Client: My target is bacteriophage lambda head decoration protein D: MANGYFTPFVEGIIAGEIDLDTASIKVALVRGYTFSAAHKFVSDVTGAGGTINGTSAALANKTVTGGVFDADDTTVSATASAVNHGLLLFQASAVTGGADVAASAQRLIAWYDTGTGLPIQPGTGTVSITWPASNPKILKVG

The starting design is an 83-residue minibinder: SEERRRREERIRRIRKRLETLERMEKGVNEPGPKPLILEDDDGGTTYTFPEKKLVIPEAKRPRLRATIAALRRELREEERALA

A model of the two together, with the target as the first chain:
Amino acid sequence: MANGYFTPFVEGIIAGEIDLDTASIKVALVRGYTFSAAHKFVSDVTGAGGTINGTSAALANKTVTGGVFDADDTTVSATASAVNHGLLLFQASAVTGGADVAASAQRLIAWYDTGTGLPIQPGTGTVSITWPASNPKILKVG
Amino acid sequence: SEERRRREERIRRIRKRLETLERMEKGVNEPGPKPLILEDDDGGTTYTFPEKKLVIPEAKRPRLRATIAALRRELREEERALA
Repeated sequence: MANGYFTPFVEGIIAGEIDLDTASIKVALVRGYTFSAAHKFVSDVTGAGGTINGTSAALANKTVTGGVFDADDTTVSATASAVNHGLLLFQASAVTGGADVAASAQRLIAWYDTGTGLPIQPGTGTVSITWPASNPKILKVG
Repeated sequence: SEERRRREERIRRIRKRLETLERMEKGVNEPGPKPLILEDDDGGTTYTFPEKKLVIPEAKRPRLRATIAALRRELREEERALA
């Protein structure tokens, strides 16, 4: 089990295929996914047997300054009582922003499945996510 | 003008992207952050995920350098056209 960045995320930043500032970035609660750093799209997660039990709205008030990504705290409305083994950060839209694209085009960013209190099993479904208050906030590139 | 405004926006985006990529190339280290915290609505269970640093694979560094060089050229061209 590991918290990690997907290798294609790094490649996506370099190639301009992922833009944390402009694109819609979302976080999801996922059951039954075993992390593979080689995975590139949200459809790879579900294709590997992962079940997405809830997804946040697009993160609000995003900033990217000095490579540090930050945004407002958010919530996920997940399936009530469903067991989730991890948290998935992903680009939901095209790199230029706008509406969600198909899961086969949504780029993966980071996976978190190692932490205190796991698995995540919200009774009525709501999970609040608080990003770290100090650098590197959500994540830092570089 | 509208064309000038669009050009200024492109310059800002290029500079932002260069800032990110140049930091990736240099590999700037910082202290570890506070953990990511999740709280469910059901009983106040707190989930804490330690952060992991993003590491650039060595095999990707040549492409990173080439991309930086291309963006620097584009920025110079946009800035010249704005003047």

How does it sit?

Consultant: Its first helix lays Leu21 and Met24 against target Ile13, with salt bridges nearby. A long loop follows target Thr126 to Thr130, two strands supply Phe49 and Leu54 for hydrophobic packing, and the second helix covers target Ile14. All structures and outcomes here are computed, and only experiments could confirm them.

Client: True or false: K16L/F49V would outperform the starting design.

Consultant: False, they are predicted to tie. Binder position 16 loses its salt bridge to target Asp21. On the first strand, Val49 keeps only target Tyr112 from the broad patch that phenylalanine covers. The contacts don't explain why these losses are tolerated. The start remains the parent sequence.

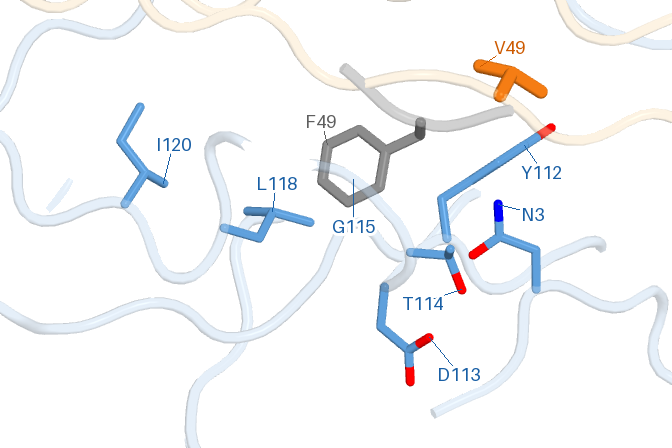
F49V near target Tyr112, Leu118 and Ile120, with the old side chain gray, the new one orange and target residues blue. Throughout, dashed lines are the polar contacts of just the one model drawn; the text counts only contacts that most of the models share.

Client: Would M24Y/E30D/F49W make the binder better?

Consultant: Probably not; it looks worse. The original side chains contact target Ile13, Lys140 and Tyr112, respectively, among others. Larger rings and a shorter acid might fit poorly, but this design's placement is too uncertain to say.

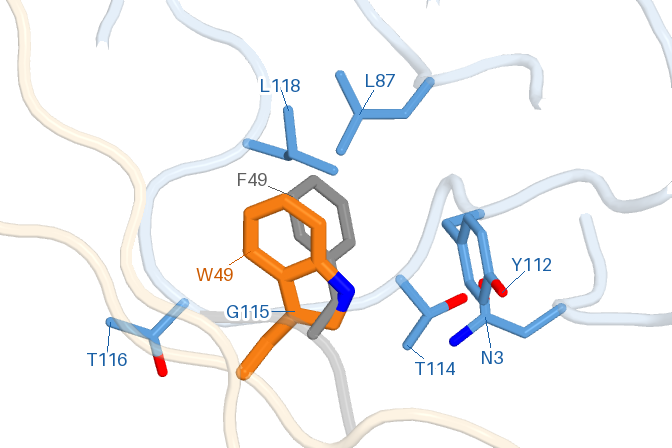
F49W near target Leu87, Tyr112 and Leu118.

Client: Should I prioritize L36V/E51D/L64I when choosing binders to make?

Consultant: No particular reason; predicted binding is about unchanged. In the binder's loops, the shorter Val36 keeps target Trp131 but loses Tyr112, and Asp51 lets go of target Pro136. Binder Ile64 covers target Ile14 as leucine does.

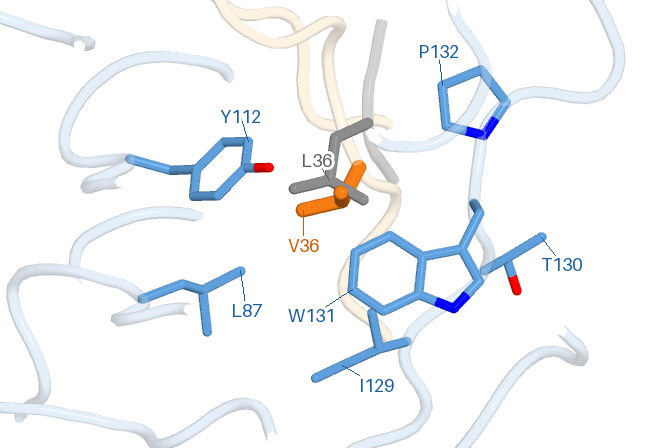
L36V near target Tyr112 and Trp131.

Client: Should N29Y/K52L be considered a downgrade?

Consultant: No, a predicted upgrade, and it becomes the parent sequence. Binder Tyr29 rests against target Lys140, where asparagine has no lasting contact. On the second strand, Leu52 extends packing from target Gly4 to Asn3, Tyr5 and Tyr112. Those rings plausibly suit leucine better than charged lysine, though either replacement could be responsible.

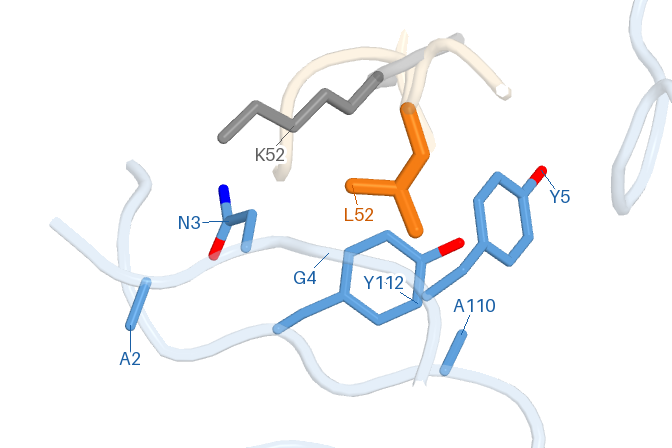
K52L near target Gly4, Tyr5 and Tyr112.

Client: True or false: R23E/L54V/K60M would outperform that parent sequence.

Consultant: True, by prediction, so all three carry forward. In the first helix, Glu23 turns a likely repulsion with target Lys140 into a salt bridge. In the second, Met60 trades a salt bridge to target Glu11 for packing across Val10, Glu11 and Ile14. Binder Val54 keeps target Tyr5 but loses Val10 and Val141. Better charge pairing and hydrophobic coverage may both contribute.

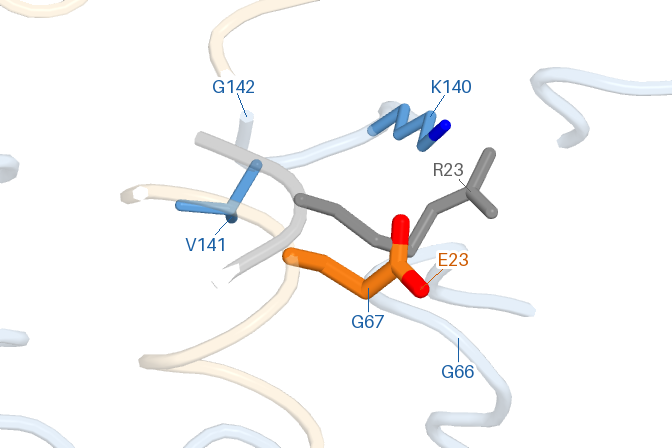
R23E near target Gly66 and Lys140.

Client: Would E51N alone improve the binder?

Consultant: Probably not; it looks worse. This loop position loses its negative charge but lies against target Pro136 either way, so the contacts offer no clear cause.

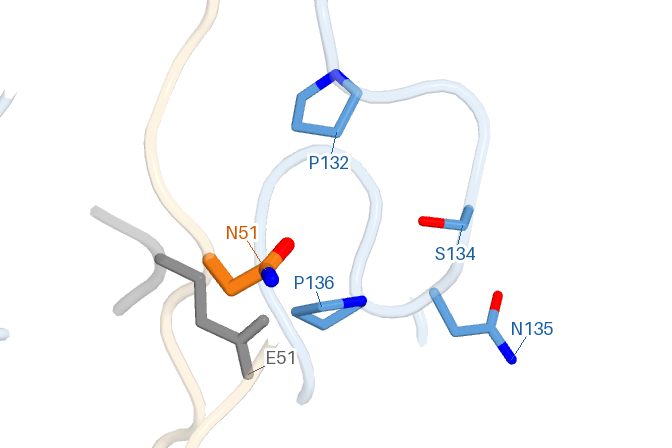
E51N near target Pro132 and Pro136.

Client: Should I prioritize T45R/T48R/E51N?

Consultant: No, predicted binding falls. Binder Arg45 finds no stable partner, and Arg48 merely keeps threonine's backbone hydrogen bond to target Thr116. Binder Tyr47 also loses target Leu118. Since E51N is unfavorable alone, the arginines need not be to blame.

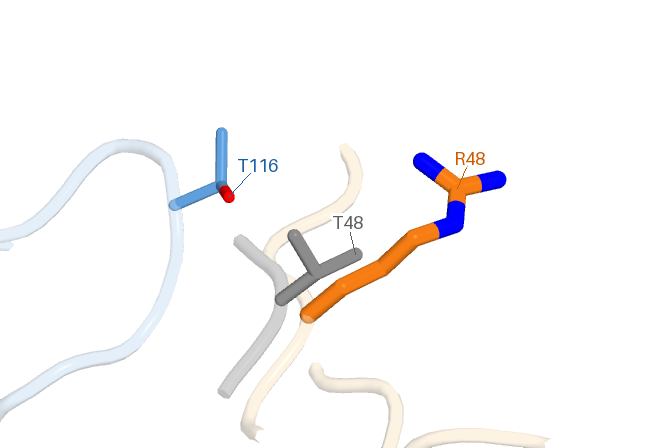
T48R near target Thr116.

Client: Is L21F/F49A/E51R a downgrade?

Consultant: Yes, a large predicted downgrade. The binder shifts, with Phe21 adding target Ile14 and Arg51 hydrogen bonding to target Ser134 and Asn135. Binder Ala49 gains target Thr130 and Trp131 but loses Asp113 through Gly115 and Leu118, while binder Tyr29 comes off target Lys140. Removing the ring at 49 may outweigh the gains, but its effect isn't isolated.

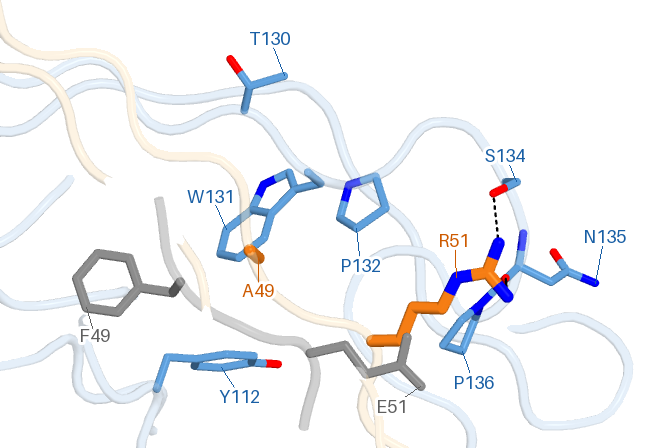
F49A/E51R near target Tyr112, Trp131 and Pro136, with the old binder laid onto the new pose.

Client: True or false: E23F/L36V/K53F would beat the parent sequence.

Consultant: False, it is expected to underperform. Binder Phe23 lies against target Gly66 and Gly67 but cannot form the Lys140 salt bridge, and binder Val36 again loses target Tyr112. New packing between binder Phe53 and target Lys140 apparently doesn't compensate.

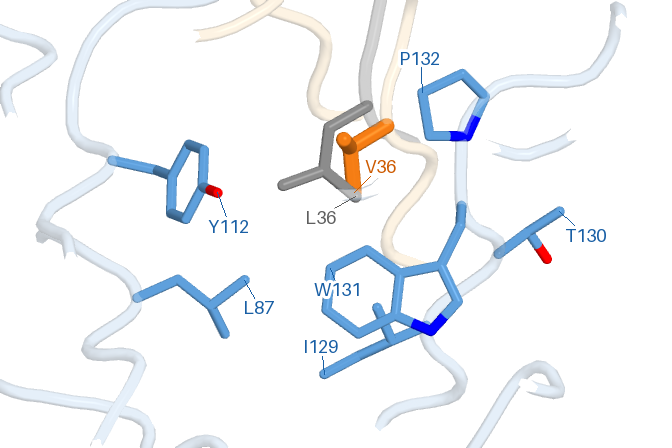
L36V near target Tyr112, Ile129 and Trp131.

Client: Would L36Y/I37N/T46Q make it better?

Consultant: Probably not; the prediction is worse. Binder position 36 leaves target Tyr112 and Trp131, and position 37 loses its backbone pairing with target Thr130. Binder Gln46 only grazes that target strand. The bulkier, more polar loop seems to lose its seat.

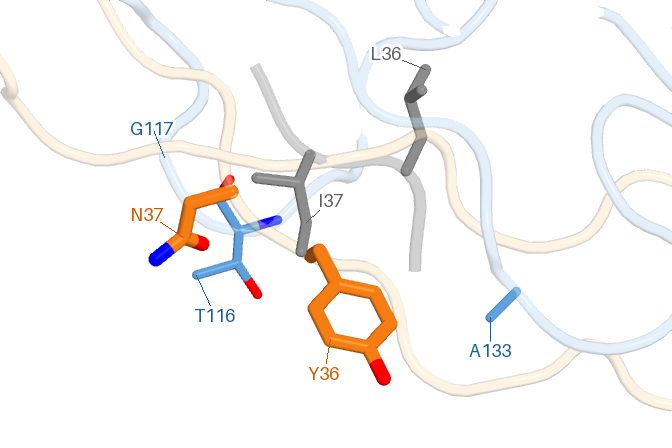
L36Y/I37N near target Thr116 and Gly117, with the old binder laid onto the new pose.

Client: Should I prioritize E19D/P50G/E51N?

Consultant: Yes, predicted binding rises, and this becomes the parent sequence. Binder Asp19 keeps the hydrogen bond to target Gly66, while Asn51 adds target Pro132 and a backbone bond to Lys137. The pose shifts: binder Leu36 leaves target Trp131, and binder Thr45, Tyr47 and Phe49 pair with the target strand at Ser128 and Thr130. Gly50 itself makes little contact, but replacing rigid proline may free the backbone to settle there. E51N hurts alone, so context evidently matters.

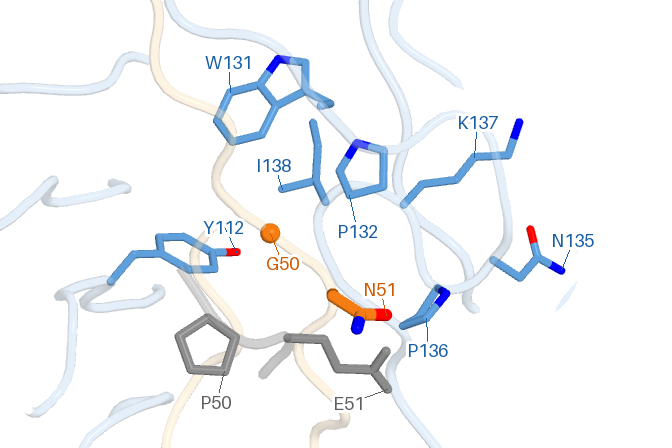
P50G/E51N near target Pro132, Pro136 and Lys137.

Client: Should R17N/Y47H/V54F count as a downgrade?

Consultant: Yes, a severe one in the predictions. The shorter binder Asn17 loses arginine's hydrogen bond to target Ile14. As the pose moves, binder His47 loses backbone pairing with target Ser128 and Thr130, and binder Phe54 loses it with target Lys140 and Gly142. Disturbing both strands probably explains much of the drop.

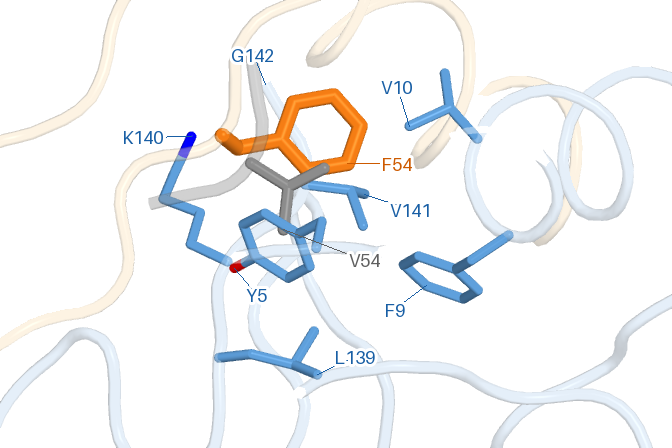
V54F near target Tyr5, Val10 and Val141.

Client: True or false: I56V would outperform the parent sequence.

Consultant: True, it is predicted to, and it carries forward. Isoleucine in this binder loop only brushes target Val10 and Ile14, whereas valine settles against Val10. Binder Glu23 also adds packing against target Lys140. The smaller branched side chain may simply fit more closely.

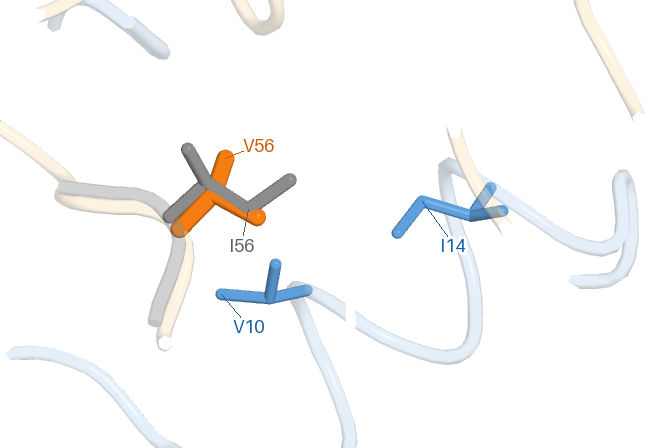
I56V near target Val10 and Ile14.

Client: Would F49D make the binder better?

Consultant: Probably not; it looks far worse. Binder Phe49 now sits among target Leu87, Tyr112, Ile120, Ile129 and Trp131. Aspartate abandons that pocket, the binder shifts, and backbone bonds to target Ser128 and Thr130 rearrange or break. This lone replacement implicates position 49 directly, presumably because burying a charge among hydrophobic groups is costly.

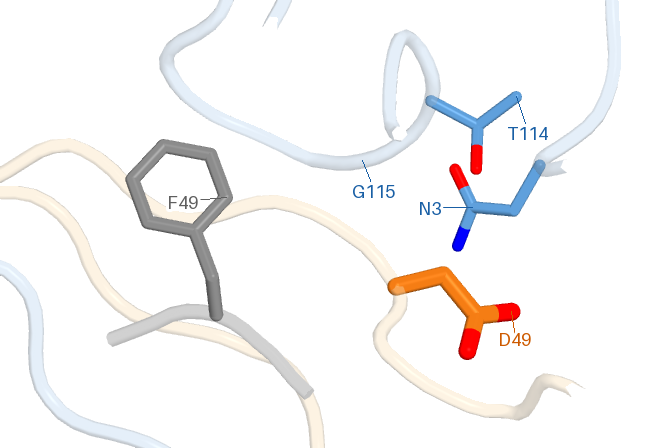
F49D near target Asn3 and Thr114, with the old binder laid onto the new pose.

Client: Does T45Y/N51E/V55N deserve priority?

Consultant: No, modelled binding falls. The three binder positions keep their backbone bonds to target Ser128, Lys137 and Tyr5, respectively, and Glu51 even adds one to target Ile138. The contacts leave this decline unexplained.

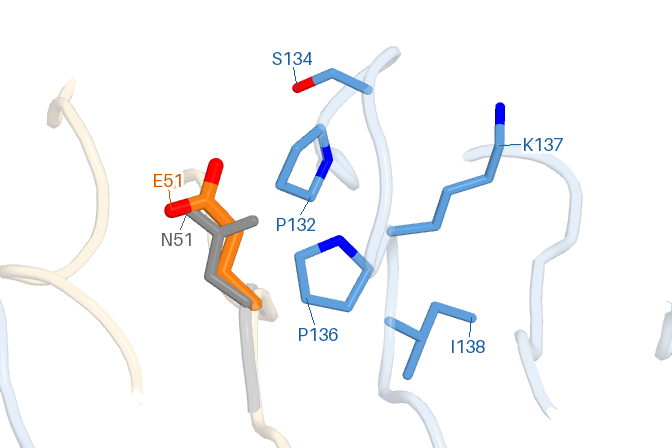
N51E near target Pro136, Lys137 and Ile138.

Client: Is R13K/L21R/V55L a step down?

Consultant: Yes, a large predicted one. Binder Leu21 covers target Ile13 and Ile14, whereas arginine offers only a hydrogen bond to Ile13's backbone. Neighboring binder Lys16 and Arg17 lose hydrogen bonds too. Binder position 13 contributes little either way, and Leu55 adds packing against target Tyr5. Charge on a hydrophobic patch is the likeliest cause, though not isolated.

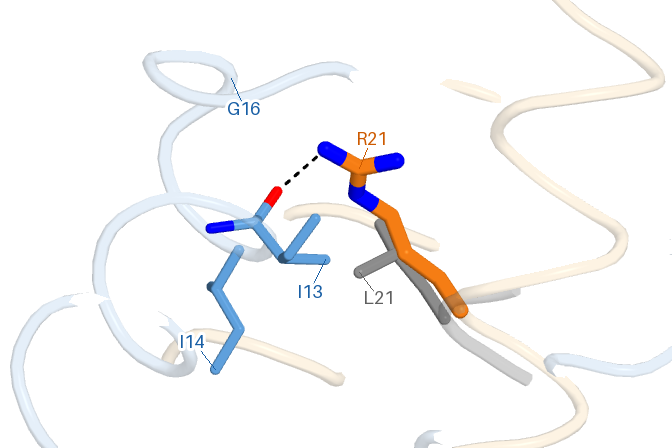
L21R near target Ile13 and Ile14.

Client: True or false: L36E/L52R would outperform the parent sequence.

Consultant: False, it is predicted to fall far short. Binder position 36 is peripheral before and after. Binder Arg52 turns toward target Asn3, giving up leucine's packing with Tyr112 and Leu139 and its backbone bond to Lys140. That suggests this site prefers a nonpolar side chain.

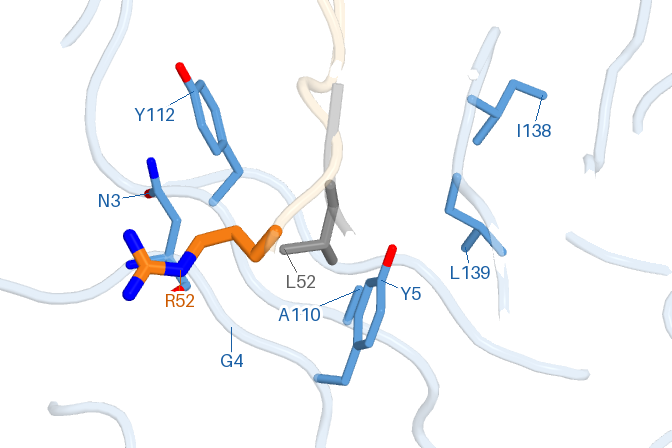
L52R near target Asn3, Tyr112 and Leu139.

Client: Would L36R improve things?

Consultant: Probably not; it looks unchanged. Binder Leu36 now only skims target Pro132, and arginine finds no lasting partner, so there seems little to lose or gain. The parent sequence stays.

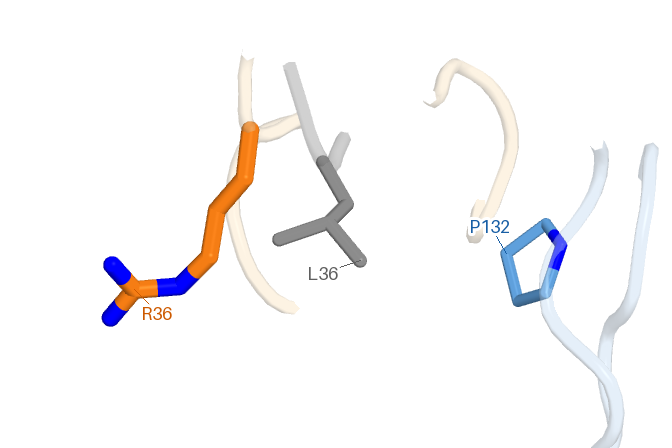
L36R near target Pro132.

Client: Should I prioritize T20E/I37L?

Consultant: No, expected binding falls. Replacing the lightly engaged binder Thr20 with glutamate adds packing against target Val64 but brings a negative charge near Asp21, probably causing repulsion. Binder Leu37 keeps target Thr114 and swaps Asp113 for Leu118. The first helix also loses contacts at Asp19, Leu21 and Glu23, though neither replacement is tested alone.

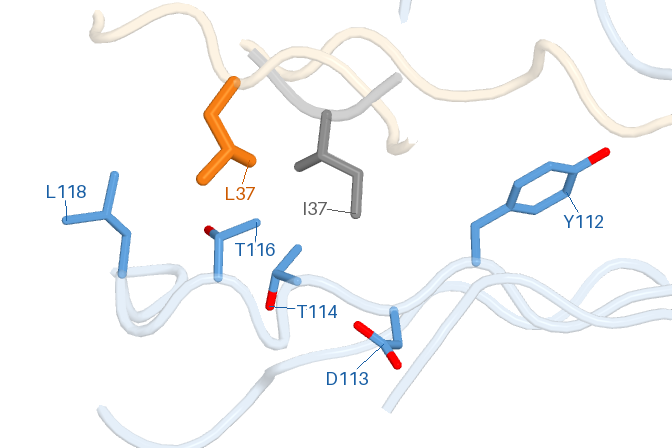
I37L near target Asp113, Thr114 and Leu118.

Client: Which design is best overall?

Consultant: The one carrying E19D/R23E/N29Y/P50G/E51N/K52L/L54V/I56V/K60M, predicted to bind far better than the start, with a confidently modelled interface: SEERRRREERIRRIRKRLDTLEEMEKGVYEPGPKPLILEDDDGGTTYTFGNLKVVVPEAMRPRLRATIAALRRELREEERALA

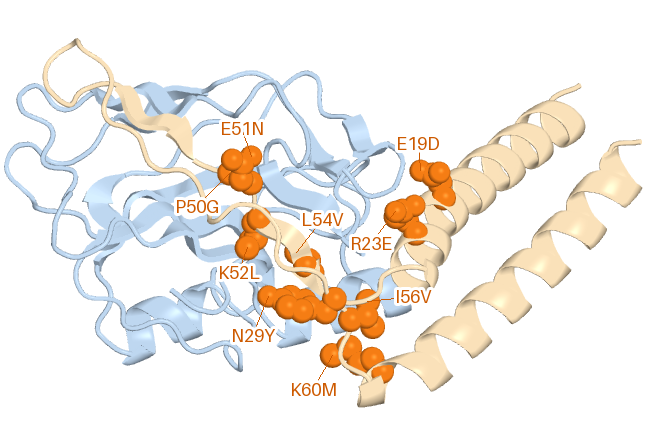
The final complex, with the target pale blue, the binder pale orange and side chains that differ from the start as orange spheres.

Client: What does this target want from a binder?

Consultant: The predictions favor backbone pairing along two target stretches, Ser128 to Thr130 and Lys137 to Gly142, anchored by nonpolar side chains. Binder Phe49 fills the pocket around target Tyr112 and Trp131, binder Tyr47 covers target Ile120 and Val127, and binder Leu52 and Val54 meet target Tyr5. A flexible Gly50 beside Asn51 may help the binder adopt that arrangement.

They also favor hydrophobic cover over target Val10, Ile13 and Ile14, supplied by binder Leu21, Met24, Met60, Leu64 and a compact Val56. Around the edge, complementary charges fit: binder Glu23 with target Lys140, and binder Lys16 with target Asp21.

They argue most clearly against an acid at binder position 49. Less certainly, because those replacements come in groups, they disfavor arginine at 21 or 52, an acid at 20 and a bulky ring at 54. Judge each replacement in its current pose, since a shifted backbone gives the same position different neighbors.